Mutations in an antibody Fv against a Saganbacteria CARD domain-containing protein

The target is a CARD domain-containing protein from Saganbacteria: MADNDAIIKLQEDIKRFLEVYQVLSPEGKAQFEAQMAGAIKDRDEKTKKLYQALLQAAKDGREIEEAIEEMKKASSS

The starting Fv, numbered sequentially along each chain, is: VH: QVQLQQSGPELVKPGVSVKISCKASGYTFTRYLTYWVKQRPGQGLEWIGWINPRKGSTKYNEKFKGKATLTADTSSSTASMQLSSLTSEDSAVYFCARNDSFGFLYWGQGTSVTVSS VL: DIVLTQSPASLAVSLGQRATISCRASESLYFFGFDYLNWYQQKPGQPPKLLIYRASTLQSGIPARFSGSGSRTDFTLTINPVEADDVATYYCQQFLYIPLTFGSGTKLEIK

Backbone model:
Amino acid sequence: MADNDAIIKLQEDIKRFLEVYQVLSPEGKAQFEAQMAGAIKDRDEKTKKLYQALLQAAKDGREIEEAIEEMKKASSS
Amino acid sequence: QVQLQQSGPELVKPGVSVKISCKASGYTFTRYLTYWVKQRPGQGLEWIGWINPRKGSTKYNEKFKGKATLTADTSSSTASMQLSSLTSEDSAVYFCARNDSFGFLYWGQGTSVTVSS
Amino acid sequence: DIVLTQSPASLAVSLGQRATISCRASESLYFFGFDYLNWYQQKPGQPPKLLIYRASTLQSGIPARFSGSGSRTDFTLTINPVEADDVATYYCQQFLYIPLTFGSGTKLEIK
């Protein structure tokens, strides 16, 4: 299937994740993290690693471009 | 209890700058973003930006870049917004707000800015 | 920028009746199990007051006669029954995309 569409979708999800995470209060961040953990609990380990790396990038306050590079590294290991 | 106390109304001439303050109490100022919102008379609400008081980092609505400058003083738990080069379009009530979970639960009382020629 | 279109712009409702306010988003507000749509009430001379967050979650201290529904792009605030204290302007607001944006507002009156 079209790998370009999957890459665009991932980049859009990263951008959305970082933007929403920035606007949430500490209490909202905790709720968002719990929701995300539930949403991915039955996914494969590669997907879980990807979202764990994304969460860490958001916590570190990384820019979207940096987060995309970290996600690429996490998905290739 | 959480409170955001804003500075008083401003009546100014075009071309000058004003600074609106927002003093926070009842919570740890550095743990929460402080947001700023504009409301022109009889019109809706526009998000201006936020500031992270701990890091000093800011995010602006592109519409307000160059117009608004957000700062925070952690020693006094006070966020401030400076509006530069004022025109009649800047006449509005300006609110500060703190996020809570997924929304703006806590708001300042508003500061009216009137720019008259 | 995400445009939130509210309808109607104003409505008049009799005391004890149901008021329904619509908010349509130009993009889906759903992300990882939440819809990032909030509702506020604003009375003249006051700041907005948060009623509903995440489309349907009632903020603590808000009467149960306020409810929110909808998902993705179509959302509804319902006030049932309407009371005199509900005379105000109501705004939806999205909390997913930057810049954060508000709807155009719906003014509620008692007829």
């Amino acid at each position: 299937m079209a790998d370009n569409d999957a890459i665009i979708k991932l980049q859009e999800d990263i951008k959305r994740f970082l933007e929403v995470y920035q606007v949430l209060s500490p209490e909202g961040k905790a709720q968002f993290e719990a929701q995300m953990a539930g949403a991915i609990k039955d996914r494969d380990e590669k997907t879980k690693k990807l979202y764990q790396a994304l969460l860490q990038a958001a916590k570190d306050g990384r820019e979207i471009e940096e987060a995309i590079e970290e996600m690429k590294k996490a998905s290739s290991s | 209890q959480v409170q955001l106390q804003q500075s008083g109304p401003e009546l100014v001439k075009p071309g000058v700058s004003v600074k609106i303050s927002c003093k926070a109490s009842g919570y740890t100022f550095t743990r929460y973003l402080t947001y700023w919102v504009k409301q022109r008379p009889g019109q809706g609400l526009e998000w201006i930006g936020w500031i992270n008081p701990r890091k000093g980092s800011t995010k602006y609505n592109e519409k307000f870049k160059g117009k608004a400058t957000l700062t925070a003083d952690t020693s006094s738990s006070t966020a401030s917004m400076q509006l530069s080069s004022l025109t009649s379009e800047d006449s509005a009530v300006y609110f500060c707000a703190r996020n809570d979970s997924f929304g703006f639960l806590y708001w300042g009382q508003g500061t009216s800015v009137t720019v008259s020629s | 920028d995400i445009v939130l279109t509210q309808s109607p712009a104003s409505l008049a409702v009799s005391l004890g009746q149901r008021a329904t306010i619509s908010c349509r988003a130009s993009e889906s507000l759903y992300f990882f199990g939440f819809d990032y749509l909030n509702w506020y009430q604003q009375k003249p001379g006051q700041p907005p007051k948060l009623l509903i967050y995440r489309a349907s979650t009632l903020q603590s201290g808000i009467p149960a006669r306020f409810s929110g529904s909808g998902s993705r792009t179509d959302f509804t605030l319902t006030i049932n029954p309407v009371e005199a204290d509900d005379v105000a302007t109501y705004y939806c607001q999205q909390f997913l995309y930057i810049p954060l944006t508000f709807g155009s507002g719906t003014k509620l009156e008692i007829k």

All structures and mutation effects described here are computed predictions, not measurements.

1. Heavy-chain L33D puts an acid in CDR-H1, where Leu33 only grazes target Gln22 and Val23. The variant is predicted to underperform the running best, here the starting design. Asp33 just reaches Gln22. Light-chain Tyr36 trades packing on target Val20 for a hydrogen bond to Gln35, and light-chain Ile98 loses its backbone hydrogen bond to target Glu19. The short carboxylate probably sheds water without finding a partner.

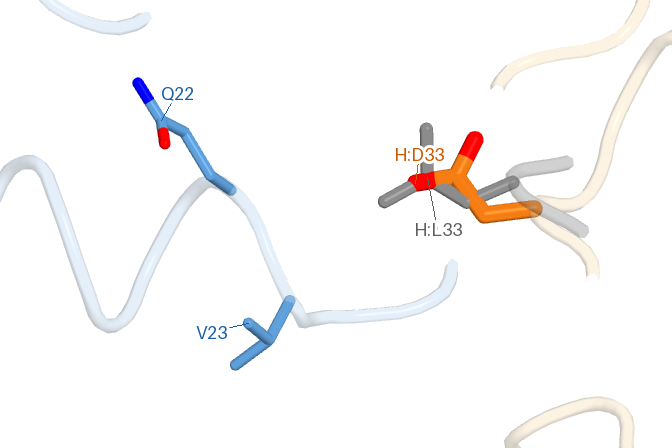
Heavy-chain L33D, with the old side chain gray, the new one orange, and target Gln22 and Val23 blue. Each close-up shows one of several predicted models, with close polar atoms joined by dashes; the text counts only contacts that most of the models share.

2. Heavy-chain L33K puts a long, basic side chain in the same spot beside target Gln22 and Val23. The modelled interface is plausibly more stable, and the mutation is carried forward. Lys33 hydrogen-bonds to the Gln22 backbone, and light-chain Ile98 gains contact with target Val23. Lysine's reach and ability to donate a hydrogen bond seem to outweigh the like charge of nearby target Lys29.

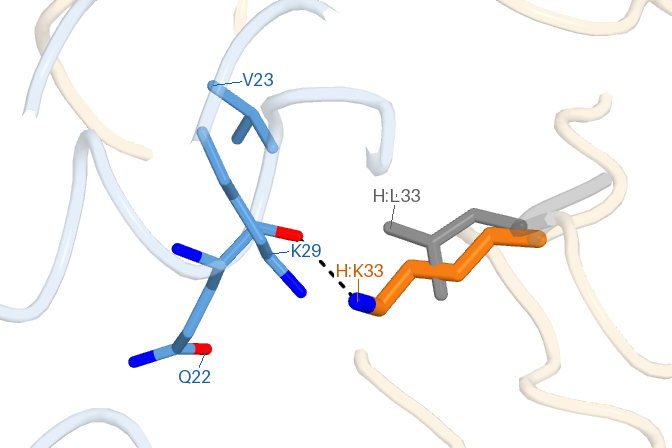
Heavy-chain L33K with target Gln22, Val23 and Lys29.

3. Consider heavy-chain Y32K, which replaces a CDR-H1 tyrosine that lies against target Ser25, Pro26 and Glu27 and hydrogen-bonds to Glu27. It worsens predicted binding greatly and is dropped. The variant cannot be placed reliably on the target, so contacts offer no explanation. One possibility is that another positive charge between heavy-chain Arg31 and Lys33 unsettles the loop.

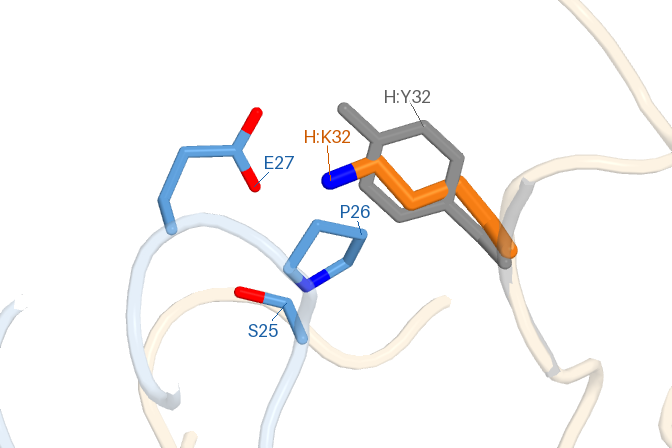
Heavy-chain Y32K, laid onto the earlier design's pose, with target Ser25, Pro26 and Glu27.

4. The change is light-chain F95I, at a CDR-L3 position whose ring rests on target Val23. The predicted verdict is stabilizing for binding, and the variant becomes the running best. Ile95 still touches Val23, and light-chain Leu100 takes over from Ile98 against that same target residue. Light-chain Leu96 gains a backbone hydrogen bond to target Arg16. The smaller hydrophobic side chain may let the loop settle more comfortably.

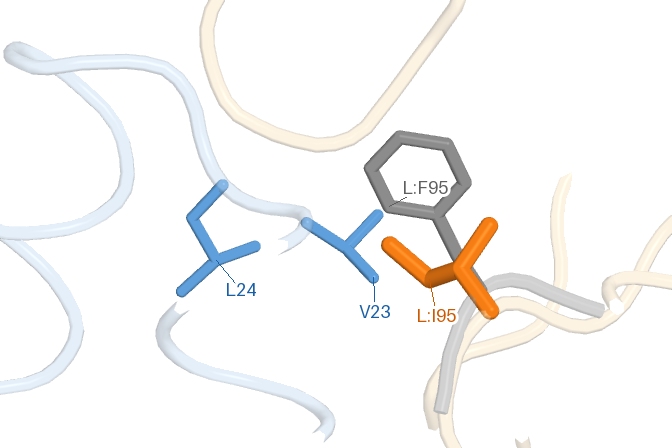
Light-chain F95I with target Val23 and Leu24.

5. Heavy-chain S101D alters a CDR-H3 serine that hydrogen-bonds to target Ser25 through its backbone and to Gln31 through its side chain. According to the structural model, binding is essentially unaffected, so Ser101 stays. Asp101 reproduces these bonds, which suggests that its charge adds little.

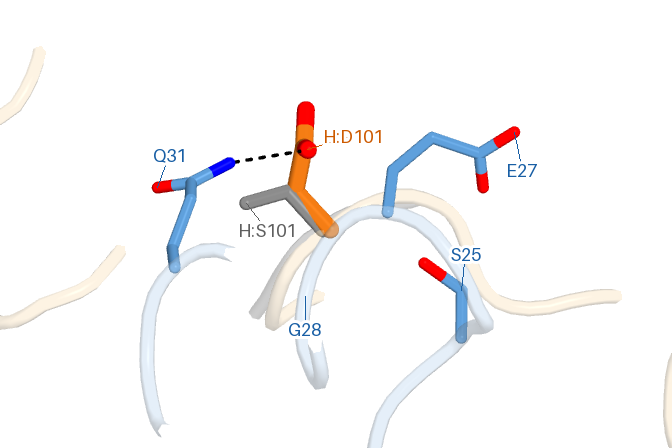
Heavy-chain S101D with target Ser25, Glu27, Gly28 and Gln31.

6. Light-chain I98L changes the branching of a CDR-L3 residue that leans on target Glu19 and bonds to it through the backbone. The variant is predicted to perform like the running best and is not kept. Leu98 preserves both interactions, as seems reasonable for a side chain of equal size on the same backbone.

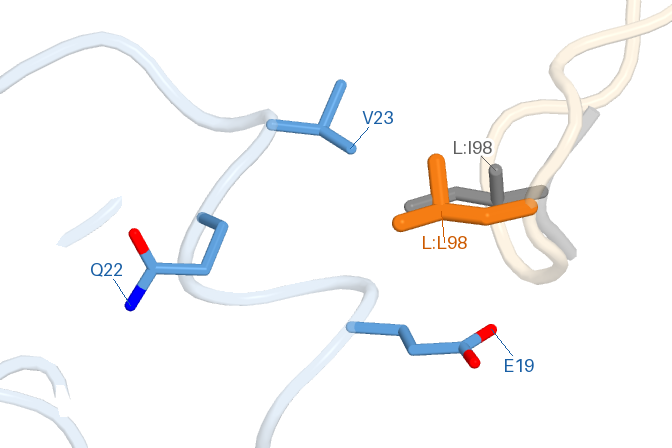
Light-chain I98L with target Glu19, Gln22 and Val23.

7. Heavy-chain N99D replaces a CDR-H3 amide that hydrogen-bonds to the backbone of target Val23 and touches Ser25. The modelled interface is plausibly as stable as before, and Asn99 stays. Asp99 bonds to the Ser25 backbone instead, while heavy-chain Lys33 gains packing on target Val23 and bonds to the Val23 and Leu24 backbones. Light-chain Tyr36 loses contact with target Phe32. The gains and losses apparently cancel.

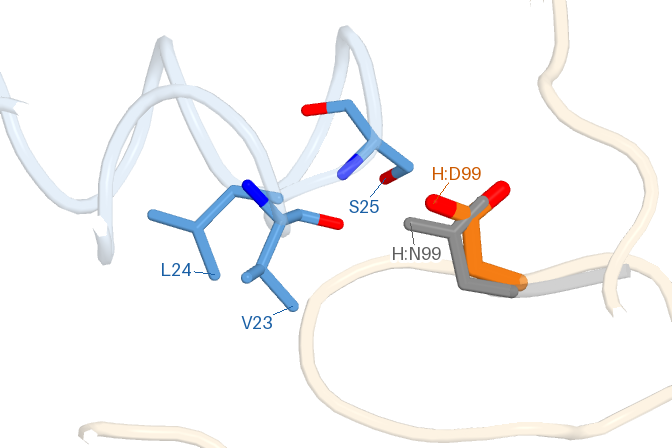
Heavy-chain N99D with target Val23, Leu24 and Ser25.

8. Consider light-chain F34Y, which adds a hydroxyl to a CDR-L1 ring lying against target Gln31 and Gln35. It tends to leave predicted binding alone and is not kept. Tyr34 retains only the Gln35 contact, and light-chain Arg54 loses its hydrogen bond to target Gln31. These particular contacts with Gln31 may contribute little.

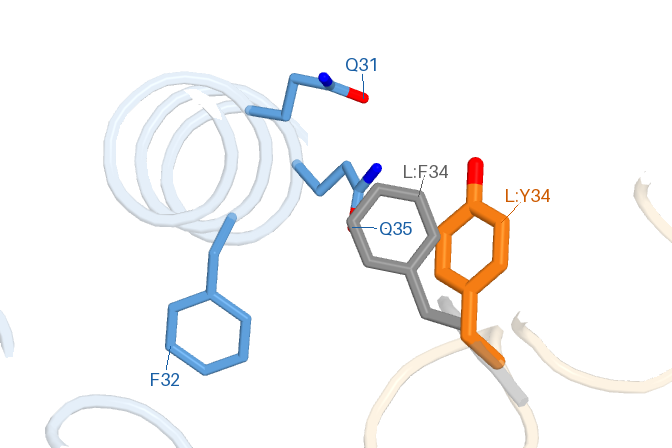
Light-chain F34Y with target Gln31, Phe32 and Gln35.

9. Heavy-chain S101H puts a ring in place of the serine that bonds to target Ser25 and Gln31. The structural model shows binding about unchanged, and the running best stands. His101 keeps the backbone bonds to Ser25 and exchanges the Gln31 hydrogen bond for packing against target Glu27 and Gln31. The backbone probably matters more here than the side chain.

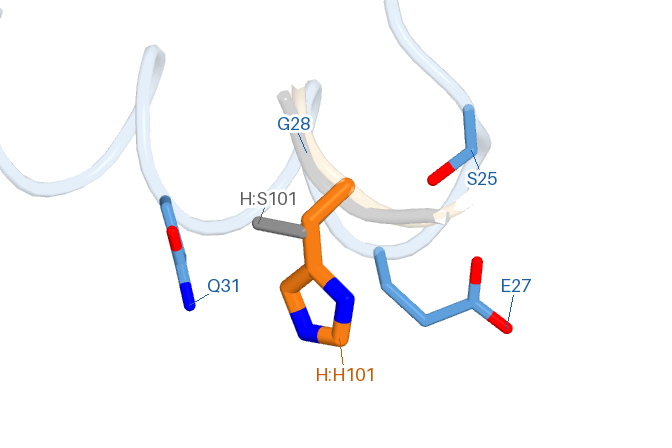
Heavy-chain S101H with target Ser25, Glu27, Gly28 and Gln31.

10. Heavy-chain S101N offers an amide to the serine's partners, target Ser25 and Gln31. According to the structural model, it leaves binding much as it is, and serine is retained. Asn101 makes the same hydrogen bonds, consistent with a position that accepts varied polar side chains.

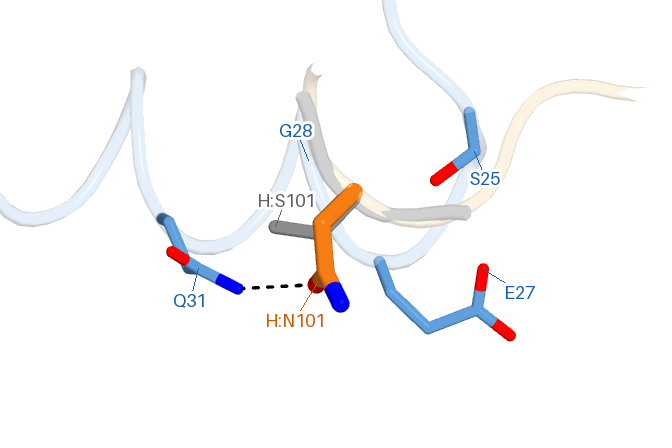
Heavy-chain S101N with target Ser25, Glu27, Gly28 and Gln31.

11. Light-chain L96Y enlarges a CDR-L3 leucine that sits against target Arg16 and Val20 and makes a backbone hydrogen bond to Arg16. The variant is predicted to underperform the running best and is dropped. Tyr96 adds a side-chain bond to Arg16 but leaves Val20. Light-chain Ile98 shifts its packing from target Glu19 to Gln22, while light-chain Tyr97 picks up Glu19. The new bond probably fails to repay the lost hydrophobic contact and the rearrangement.

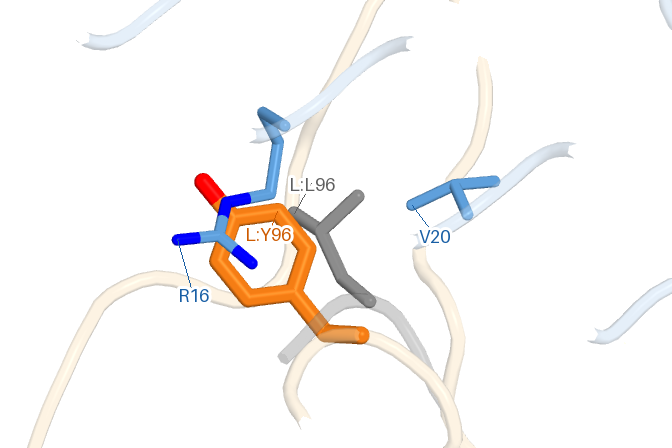
Light-chain L96Y with target Arg16 and Val20.

12. Light-chain Y36R introduces a charge in CDR-L1, where Tyr36 covers target Val20 and Phe32. The modelled interface is plausibly far less stable, so Tyr36 stays. Arg36 merely brushes target Phe32. Light-chain Phe31 trades target Asp13 for Val20, and light-chain Arg54 loses its bond to target Gln31. Arginine likely suits this nonpolar patch poorly, and a new salt bridge from heavy-chain Arg31 to target Glu27 does not compensate.

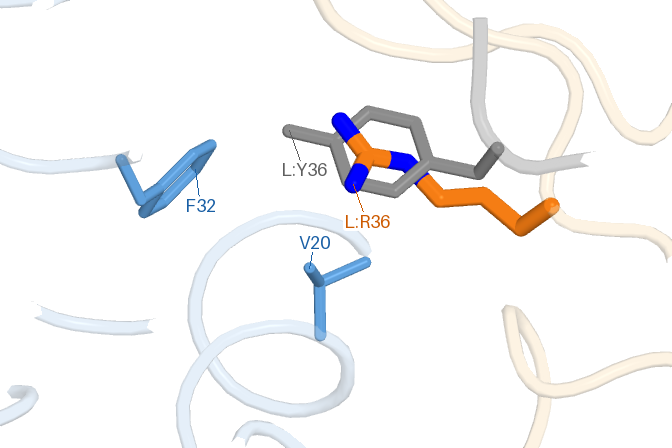
Light-chain Y36R with target Val20 and Phe32.

13. Consider heavy-chain D100H, which removes a CDR-H3 negative charge close to that of target Glu27. It tends to leave predicted binding where it is and is not carried forward. His100 rests against Glu27. The original repulsion may be weak, perhaps because water screens it.

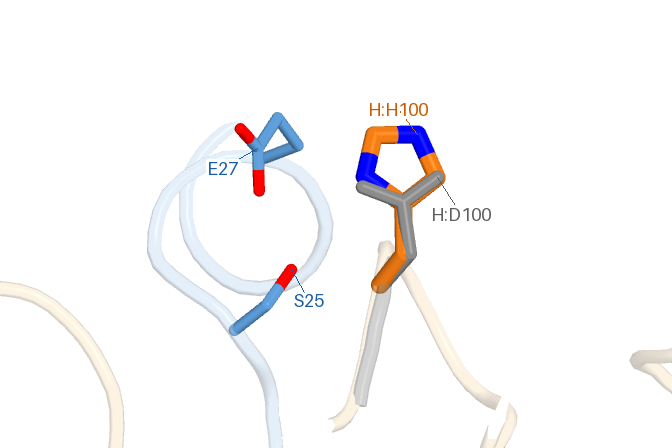
Heavy-chain D100H with target Ser25 and Glu27.

14. The change is heavy-chain Y32V, shrinking the tyrosine that spans target Ser25, Pro26 and Glu27 and bonds to Glu27. The predicted verdict is neutral for binding, and Tyr32 stays. Val32 touches only Pro26 and heavy-chain Asn99 loses its packing on Ser25, but heavy-chain Arg31 forms a salt bridge with Glu27 that may compensate. Since the ring appears dispensable, the Y32K result probably reflects the lysine itself.

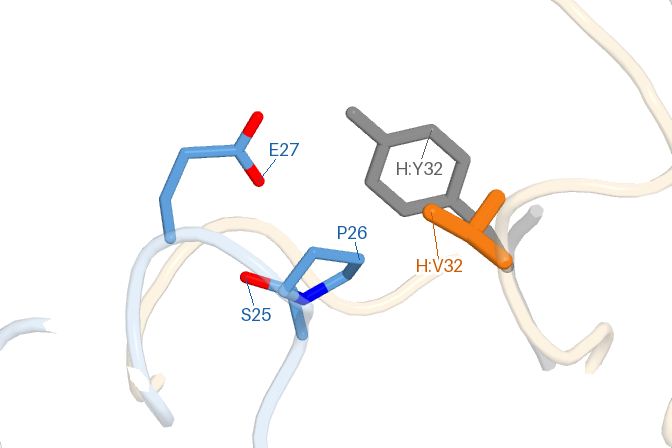
Heavy-chain Y32V with target Ser25, Pro26 and Glu27.

15. Light-chain L96R places a positive charge where leucine meets target Arg16 and Val20. According to the structural model, it decreases binding, so Leu96 stays. Arg96 lies near Arg16 with neither the packing nor the backbone bond. Light-chain Phe31 also loses target Arg16, and light-chain Tyr36 loses target Phe32. Charge repulsion likely contributes, along with the loss of Val20 shared with L96Y.

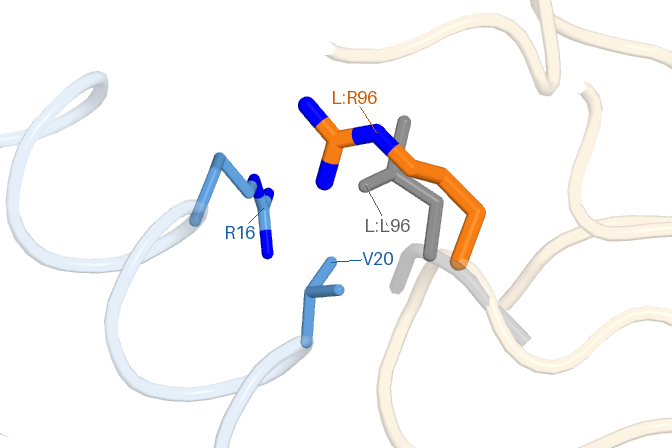
Light-chain L96R with target Arg16 and Val20.

16. Light-chain F32A cuts a CDR-L1 ring that touches target Tyr51 down to a methyl group. The variant is predicted to outperform the running best and replaces it. Ala32 contacts target Phe32 instead, and light-chain Phe34 gains contact with that ring as light-chain Tyr36 gives it up. Removing bulk may let the loop fit more closely around target Phe32.

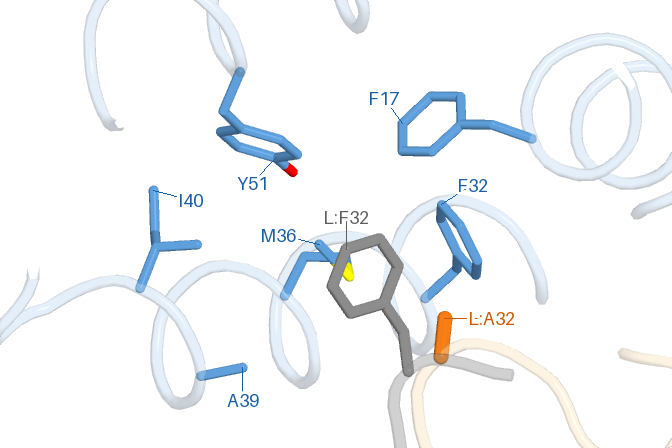
Light-chain F32A with target Phe17, Phe32, Met36, Ala39, Ile40 and Tyr51.

17. Heavy-chain F102L removes a CDR-H3 ring nestled against target Leu24, Gly28 and Gln31. The modelled interface is plausibly less stable, and Phe102 stays. Leu102 reaches only Leu24, and light-chain Phe34 loses target Phe32. Glycine leaves a hollow on a helix surface, which the broad ring probably fills better than leucine can.

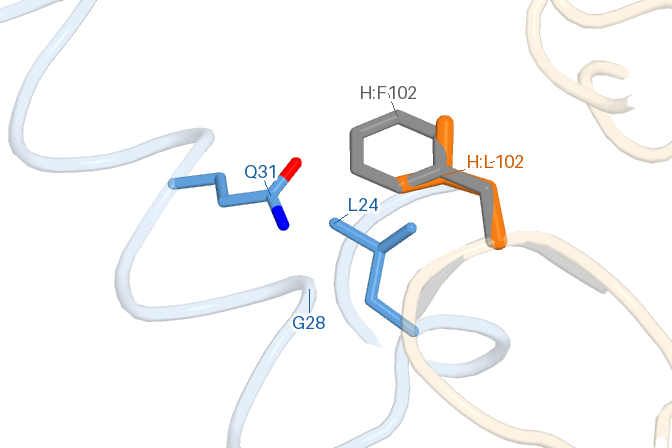
Heavy-chain F102L with target Leu24, Gly28 and Gln31.

18. Consider light-chain F34I, which substitutes a branched aliphatic side chain for the ring now spanning target Gln31, Phe32 and Gln35. It tends to worsen predicted binding and is dropped. Ile34 keeps only Gln35, and light-chain Ala32 also parts from target Phe32. With tyrosine tolerated earlier, this suggests that the position needs the reach of an aromatic ring.

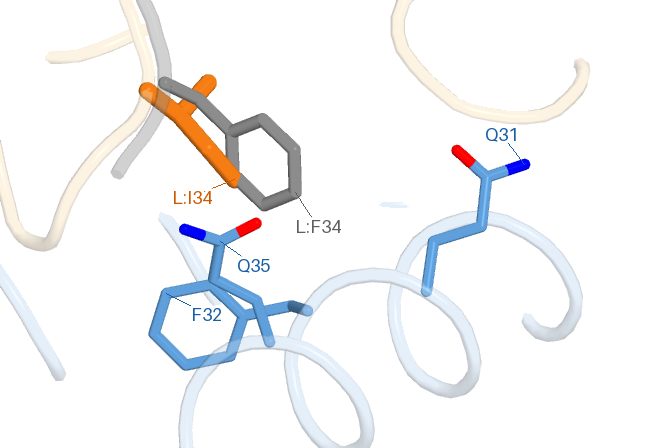
Light-chain F34I with target Gln31, Phe32 and Gln35.

The best design overall combines heavy-chain L33K with light-chain F95I+F32A. It is predicted to bind far better than the start, with a confidently modelled interface.

Its sequence is: VH: QVQLQQSGPELVKPGVSVKISCKASGYTFTRYKTYWVKQRPGQGLEWIGWINPRKGSTKYNEKFKGKATLTADTSSSTASMQLSSLTSEDSAVYFCARNDSFGFLYWGQGTSVTVSS VL: DIVLTQSPASLAVSLGQRATISCRASESLYFAGFDYLNWYQQKPGQPPKLLIYRASTLQSGIPARFSGSGSRTDFTLTINPVEADDVATYYCQQILYIPLTFGSGTKLEIK

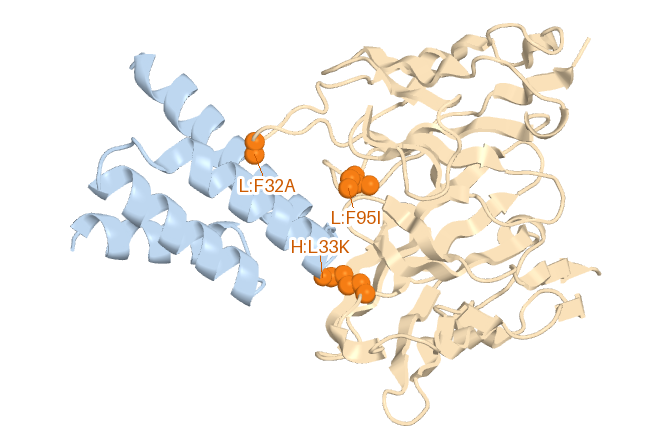
The final complex, with the target pale blue, the binder pale orange and the side chains that differ from the start as orange spheres.

The predictions favor a binder that covers target Val20, Val23, Leu24 and Phe32 with well-sized hydrophobic side chains. In the light chain, that means Ile95 on Val23, Leu96 and Tyr36 on Val20, and a small Ala32 with an aromatic residue at 34 on target Phe32. Heavy-chain Phe102 supplies a ring over target Leu24 and Gly28. Bigger is not always better, since light-chain positions 32 and 95 both do better in the models with less bulk.

The favored polar contacts largely engage the target backbone from Gln22 to Ser25. They come from a long hydrogen-bond donor at heavy-chain 33, together with heavy-chain Tyr35, Asn99 and the backbone of residue 101. Heavy-chain positions 99 to 101 and light-chain 98 tolerate the substitutions tried, without predicted gain.

The predictions argue most strongly against lysine at heavy-chain 32 and arginine at light-chain 36. They also disfavor aspartate at heavy-chain 33, tyrosine or arginine at light-chain 96, and smaller aliphatic replacements for the rings at heavy-chain 102 and light-chain 34.